Designing an antibody against PhoH-like protein

The target is PhoH-like protein, possibly a single domain of it: MTQERIDLANKFVDLILPRLVTQHADAISTNLDGLRLMLNRTDDPRIRADLEASANKLEKFLQVDTQEALHKIMVEGFSKEFTVKELKELIHQEEMNIRVQAVASSMEAAIEKLLQ

The starting antibody Fv, with heavy (H:) and light (L:) chains each numbered sequentially, is: VH: EVQLQESGPSLVKPSQTLSLTCSVTGDSVTDGSWSWIRKFPGNKLEYMGYIAFGGRSRYHPSLKSRISITRDTSKNQYYLQLNSVTTEDTATYYCARAQLDYWGQGTSVTVSS VL: DIVLTQSPATLSVTPGDSVSLSCRASQSISSMLHWYQQKSHESPRLLIKYASTLESGIPSRFSGSGSGTDFTLSINSVETEDFGMYFCQQSVGLLMTFGGGTKLEIK

Nothing here was tested at the bench; all structures and effects on binding are computed predictions.

Does binding rise on changing H:Gly32 to Arg, L:Ser30 to Val, L:Met32 to Arg and L:Thr53 to Ser? On the target, whose residues carry no prefix, H:Gly32 grazes Asp65, L:Ser30 hydrogen-bonds to Asp26, L:Met32 rests on Val21, Ala25 and Leu62, and L:Thr53 skims Arg36 and Glu59. Predicted binding does rise, and this variant becomes the template for further changes. L:Val30 lies against Asp26 and Ser29, L:Arg32 meets Ser29, and L:Ser53 hydrogen-bonds to Arg36. The added positive charge may suit this acidic surface, though no single change can take the credit.

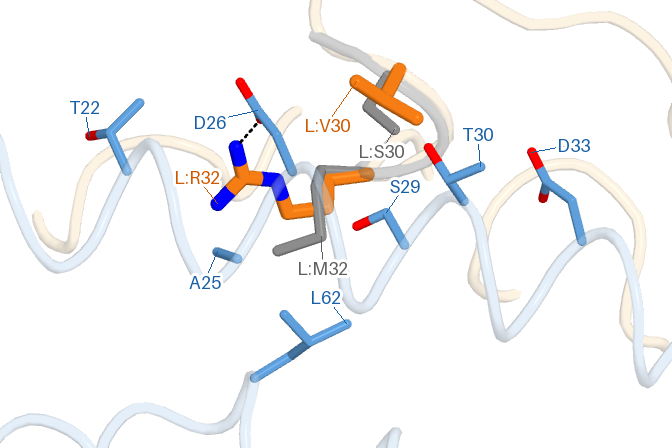
L:Ser30 to Val and L:Met32 to Arg near Ala25, Asp26, Ser29 and Leu62, with the old binder laid onto the new pose, old side chains gray, new ones orange and target residues blue. Dashes in these pictures mark polar contacts in a single prediction; a bond that most other predictions lack is treated as absent in the text.

What is the verdict on H:Arg32 to Leu with H:Phe53 to Arg? The arginine only brushes Asp65, while the phenylalanine covers Asp65, Glu68 and Ala69. The prediction is unfavorable. H:Leu32 settles against Asp65, but H:Arg53 hardly reaches the target. Losing the ring's broad contact probably costs more than the leucine adds.

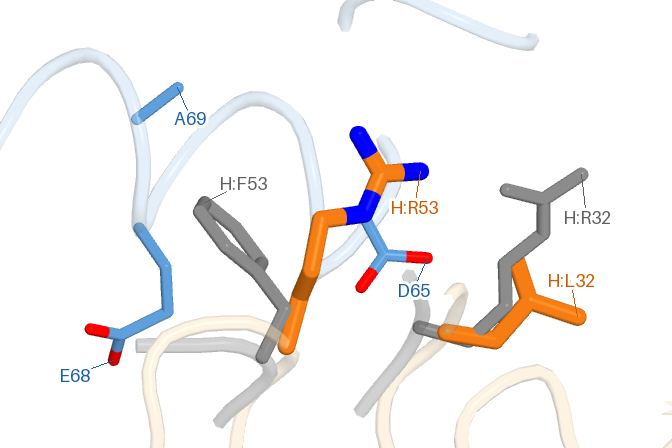
H:Phe53 to Arg and H:Arg32 to Leu beside Asp65, Glu68 and Ala69.

Does a variant with H:Ala98 to Gly and L:Ser52 to Thr retain, exceed or fall short of the template's binding? The alanine sits on Val64, and the serine grazes Arg36. It falls short in the model. H:Gly98 all but loses Val64, and L:Thr52 gains nothing, suggesting that even one methyl group on Val64 is useful.

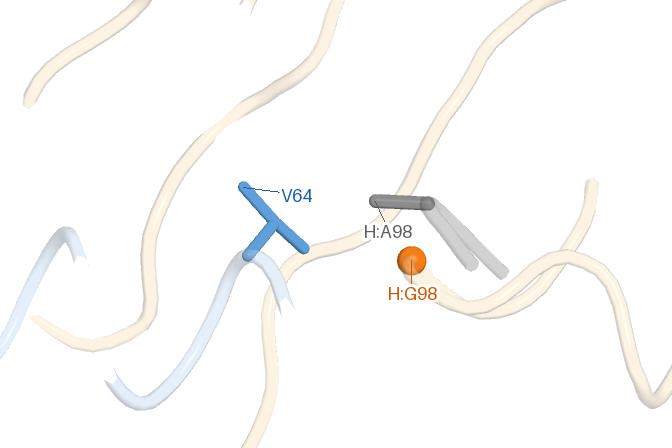
H:Ala98 to Gly next to Val64.

What word describes the effect of changing both H:Ser33 and H:Ala98 to Asp? The serine holds Asp65 through side-chain and backbone hydrogen bonds, beside the alanine on Val64. Collapse, by prediction, with no reliable binding pose. Two carboxylates would plausibly be repelled by Asp65 and poorly accommodated against nonpolar Val64.

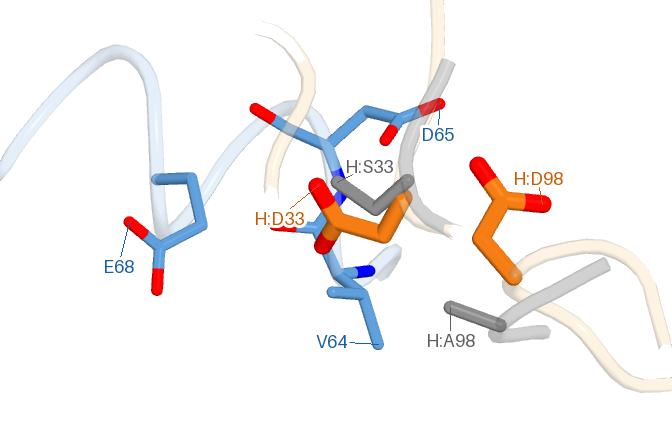
H:Ser33 to Asp and H:Ala98 to Asp, laid onto the template's pose near Val64, Asp65 and Glu68.

Is binding raised by H:Ser33 to His, H:Arg58 to Glu and L:Val30 to Ala? These residues respectively bond to Asp65, form salt bridges with Asp14 and Glu68, and lean on Asp26 and Ser29. It isn't; predicted binding falls steeply, and the model cannot place the antibody with confidence. Reversing a charge that faces two acids is one likely cause, and crowding Asp65 is another.

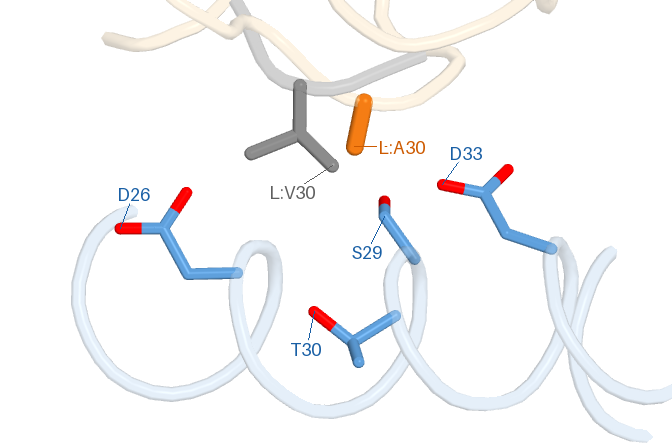
L:Val30 to Ala near Asp26, Ser29, Thr30 and Asp33.

How should we judge H:Ser33 to Thr, H:Ala52 to Pro, H:Phe53 to His and L:Leu94 to Lys? The serine bonds to Asp65, the alanine touches Glu68, the phenylalanine spans Asp65, Glu68 and Ala69, and the leucine meets Val64 and Gln67. They are predicted to be detrimental. H:Thr33 and H:Pro52 preserve the old contacts, but H:His53 keeps only Ala69 and L:Lys94 has no lasting partner. Reduced nonpolar contact is the likely cost.

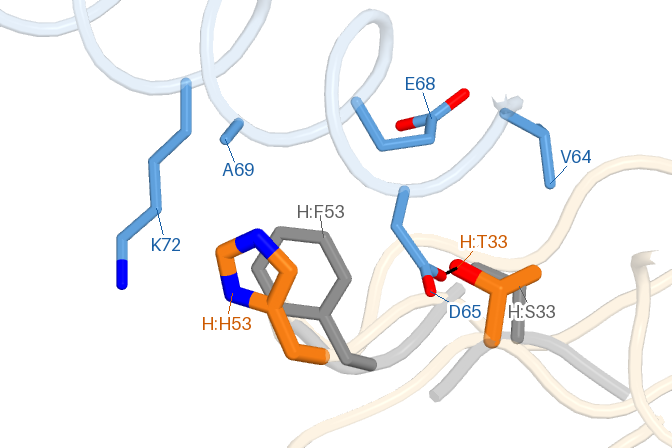
H:Ser33 to Thr and H:Phe53 to His around Val64, Asp65, Glu68 and Ala69.

Does H:Gly54 to Ser with H:Gln99 to Asp match, exceed or trail the template? The glycine has no steady partner; the glutamine rests on Gln63 and hydrogen-bonds to the Val64 backbone. Computed binding exceeds it, and both changes enter the template. H:Ser54 merely brushes Lys72. H:Asp99 keeps the glutamine's contacts and also nestles against Val64, while H:Arg32 gains a salt bridge to Asp65 and H:Arg58 loses one to Glu68. The shorter side chain may allow a closer fit.

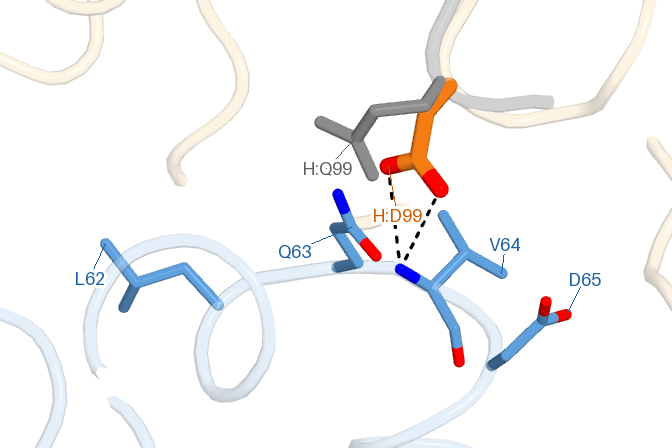
H:Gln99 to Asp beside Gln63, Val64 and Asp65.

What is the effect of H:Asp31 to Ser and L:Met96 to Phe? The old residues only skim Asp65 and Val64, respectively. None, to judge by the prediction, so the template stays. Both replacements remain marginal to the interface, and a new salt bridge from L:Arg32 to Asp26 brings no clear benefit.

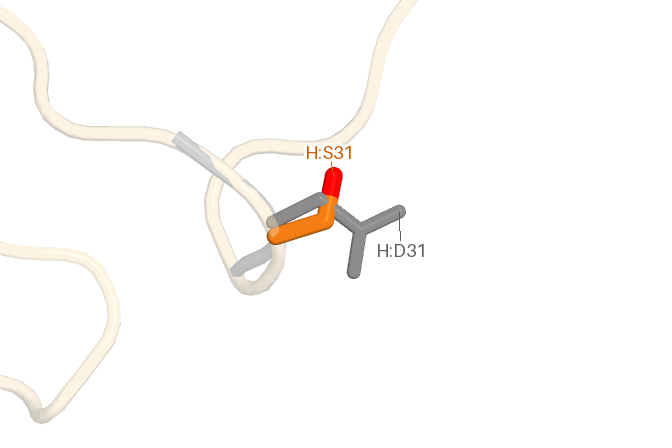
H:Asp31 to Ser, with no target residue near enough to draw.

Do H:Asp99 to Phe and L:Ser53 to Glu raise binding? The aspartate fits against Gln63 and Val64, and the serine against Arg36. They don't; they lower predicted binding sharply. H:Phe99 forfeits the backbone hydrogen bond, H:Arg32 loses its salt bridge, and L:Glu53 lands near Glu59. Lost polar contacts and repulsion probably add up.

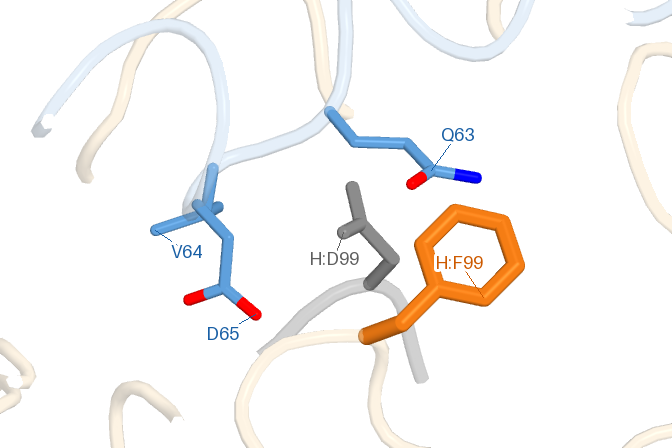
H:Asp99 to Phe near Gln63, Val64 and Asp65.

What is the verdict on H:Arg32 to Asp with H:Ala52 to Gly? The arginine pairs with Asp65, and the alanine sits against Glu68. Strongly detrimental, the model says. H:Asp32 puts one negative charge beside another, and H:Gly52 scarcely reaches Glu68. Turning attraction into repulsion likely explains much of the drop.

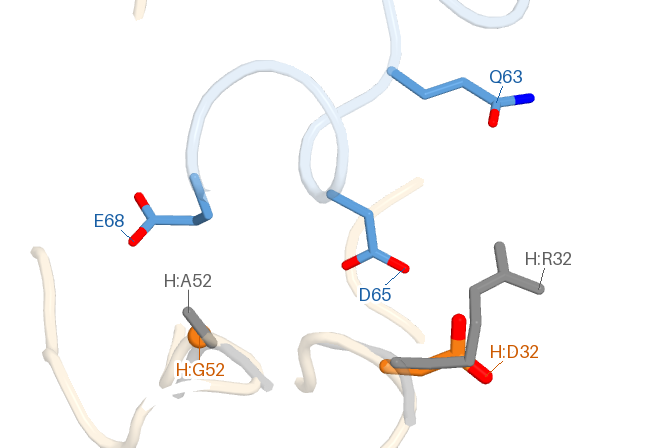
H:Arg32 to Asp and H:Ala52 to Gly beside Asp65 and Glu68.

Where do H:Arg32 to Tyr, H:Arg58 to Tyr and L:Tyr50 to Ile stand against the template? H:Arg32 bridges to Asp65, H:Arg58 now just grazes Glu68, and L:Tyr50 covers Leu32, Arg36, Glu59 and Leu62. Expected binding falls short. H:Tyr32 touches Asp65 without pairing its charge, H:Tyr58 finds no partner, and L:Ile50 misses Leu62. H:Asp99 now lies close to Asp65, hinting that H:Arg32 helps offset those neighboring acids.

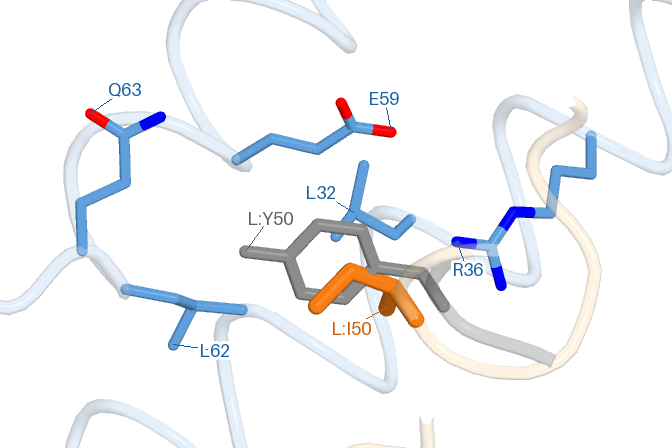
L:Tyr50 to Ile among Leu32, Arg36, Glu59 and Leu62.

Which word sums up H:Ser54 to Gly with L:Tyr50 to Gln? The serine brushes Lys72, while the tyrosine spreads across its four partners. Decline, as modelled. H:Gly54 makes no stable contact, and L:Gln50 keeps only a backbone hydrogen bond to Arg36. As with isoleucine, the replacement seems unable to cover what the aromatic ring does.

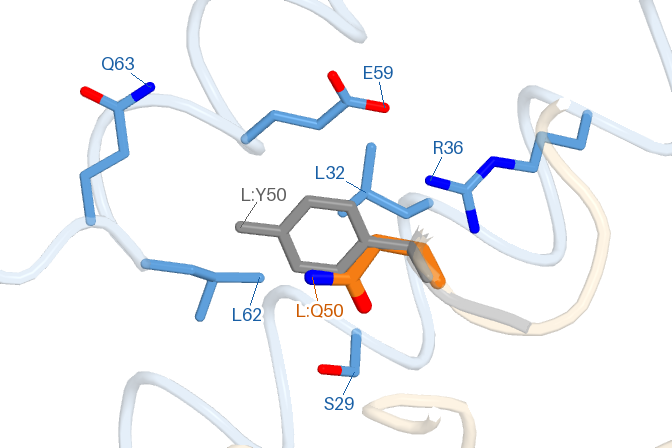
L:Tyr50 to Gln facing Leu32, Arg36, Glu59 and Leu62.

Does binding improve with H:Tyr50 to Arg, H:Ala52 to Ser, H:Phe53 to Met and H:Ala98 to Leu? Together the old residues enclose Val64, Asp65, Glu68 and Ala69, with the tyrosine hydrogen-bonded to Glu68. It doesn't; predicted binding drops heavily and no dependable pose emerges. Removing two rings and enlarging two small residues probably spoils the fit, though their shares cannot be separated.

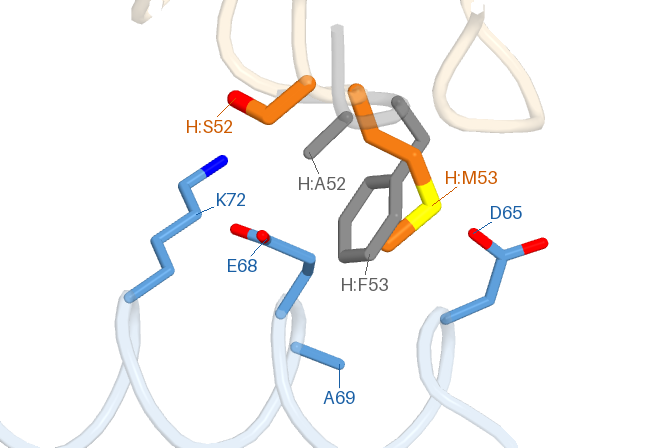
H:Phe53 to Met and H:Ala52 to Ser near Asp65, Glu68, Ala69 and Lys72.

What should we make of H:Arg58 to Lys, H:Ala98 to Gly, H:Asp99 to Gln and L:Ser53 to Arg? In order, the old residues skim Glu68, rest on Val64, hold Gln63 and Val64, and touch Arg36. The predicted effect is harmful. L:Arg53 gains salt bridges to Glu52 and Glu59, but H:Lys58 has no steady contact, H:Gly98 and H:Gln99 loosen from Val64, and H:Arg32 loses its salt bridge. The heavy-chain losses apparently outweigh the new pairings.

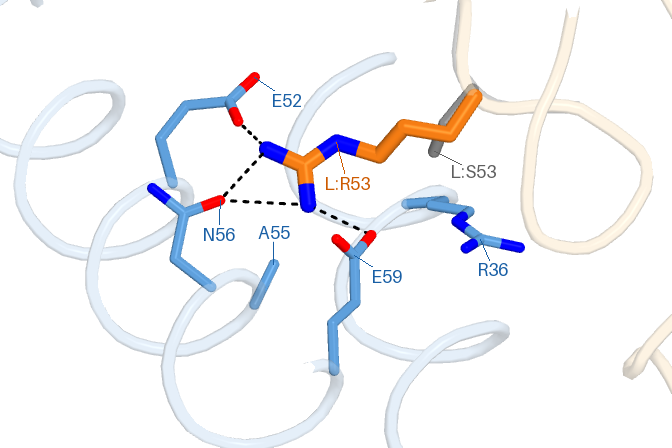
L:Ser53 to Arg amid Arg36, Glu52, Ala55, Asn56 and Glu59.

Is the template's binding kept, surpassed or missed with H:Arg56 to Ile, H:Arg58 to Tyr, L:Arg32 to Gly and L:Leu94 to Ile? H:Arg56 bridges Asp14 and Glu68 and bonds to His71, the other two arginines make glancing contact, and L:Leu94 meets Val64 and Gln67. It is missed by far in the prediction, which yields no trustworthy pose. Stripping three positive charges from opposite an acidic surface is the likely reason, with H:Arg56 having the most contacts to lose.

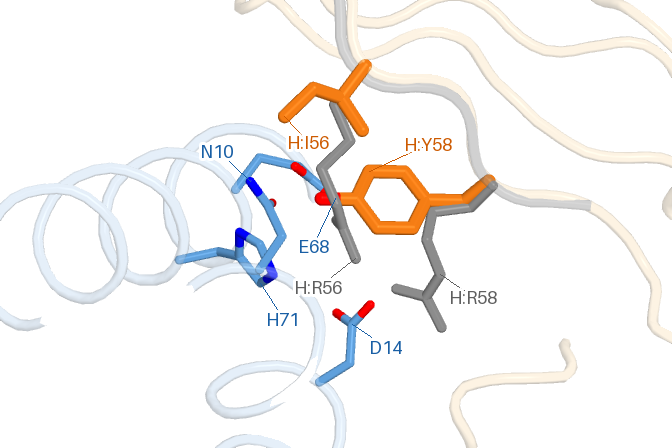
H:Arg56 to Ile and H:Arg58 to Tyr, laid onto the template's pose near Asn10, Asp14, Glu68 and His71.

What verdict fits L:Ser53 to Trp, L:Val92 to Arg and L:Met96 to Phe? The serine touches Arg36, the valine has no regular partner, and the methionine grazes Val64. Improvement, according to the model, and all three are kept. L:Trp53 spreads over Leu32, Leu35, Arg36, Leu39 and Ala55, and L:Arg92 forms a salt bridge with Asp26. L:Phe96 stays peripheral, as in the earlier neutral variant, so the gain probably comes from the covered hydrophobic patch, the new charge pair, or both.

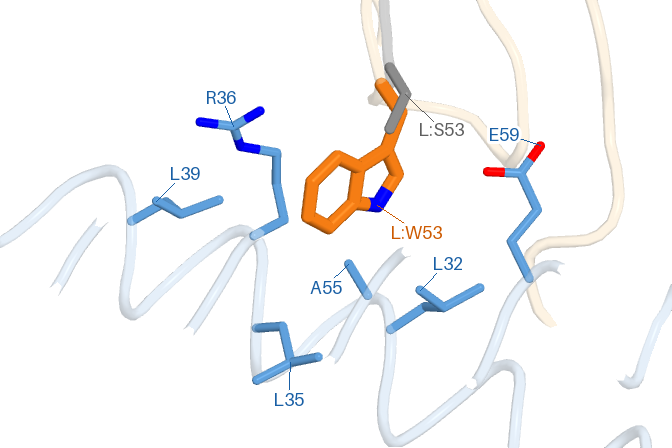
L:Ser53 to Trp against Leu32, Leu35, Arg36, Leu39 and Ala55.

This variant is the best overall, with a confidently modelled interface and far better predicted binding than the start: VH: EVQLQESGPSLVKPSQTLSLTCSVTGDSVTDRSWSWIRKFPGNKLEYMGYIAFSGRSRYHPSLKSRISITRDTSKNQYYLQLNSVTTEDTATYYCARADLDYWGQGTSVTVSS VL: DIVLTQSPATLSVTPGDSVSLSCRASQSIVSRLHWYQQKSHESPRLLIKYASWLESGIPSRFSGSGSGTDFTLSINSVETEDFGMYFCQQSRGLLFTFGGGTKLEIK

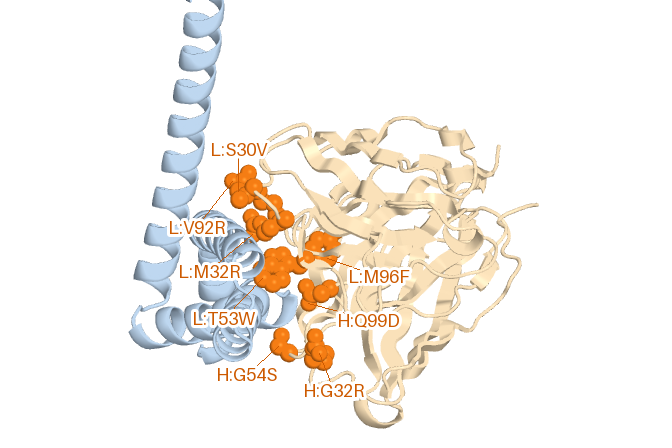
The final complex, with the target pale blue, the binder pale orange and side chains that differ from the start as orange spheres.

What, then, does this target want? The predictions favor arginines facing its acids: H:Arg32 at Asp65, H:Arg56 at Asp14 and Glu68, and L:Arg32 and L:Arg92 at Asp26. They favor aromatic rings on its helical faces, with H:Tyr50 and H:Phe53 around Glu68, and L:Tyr50 and L:Trp53 over the leucine-rich patch. Around Val64 and Asp65 they favor the hydrogen bonds of compact H:Ser33 and H:Asp99, supported by nonpolar H:Ala98 and L:Leu94.

The changes to avoid, though all were made in combinations, are acids at H:32, H:33, H:58, H:98 or L:53, bulky residues at H:98 or H:99, glycine in place of the contacting alanines, and loss of the interface's aromatic rings.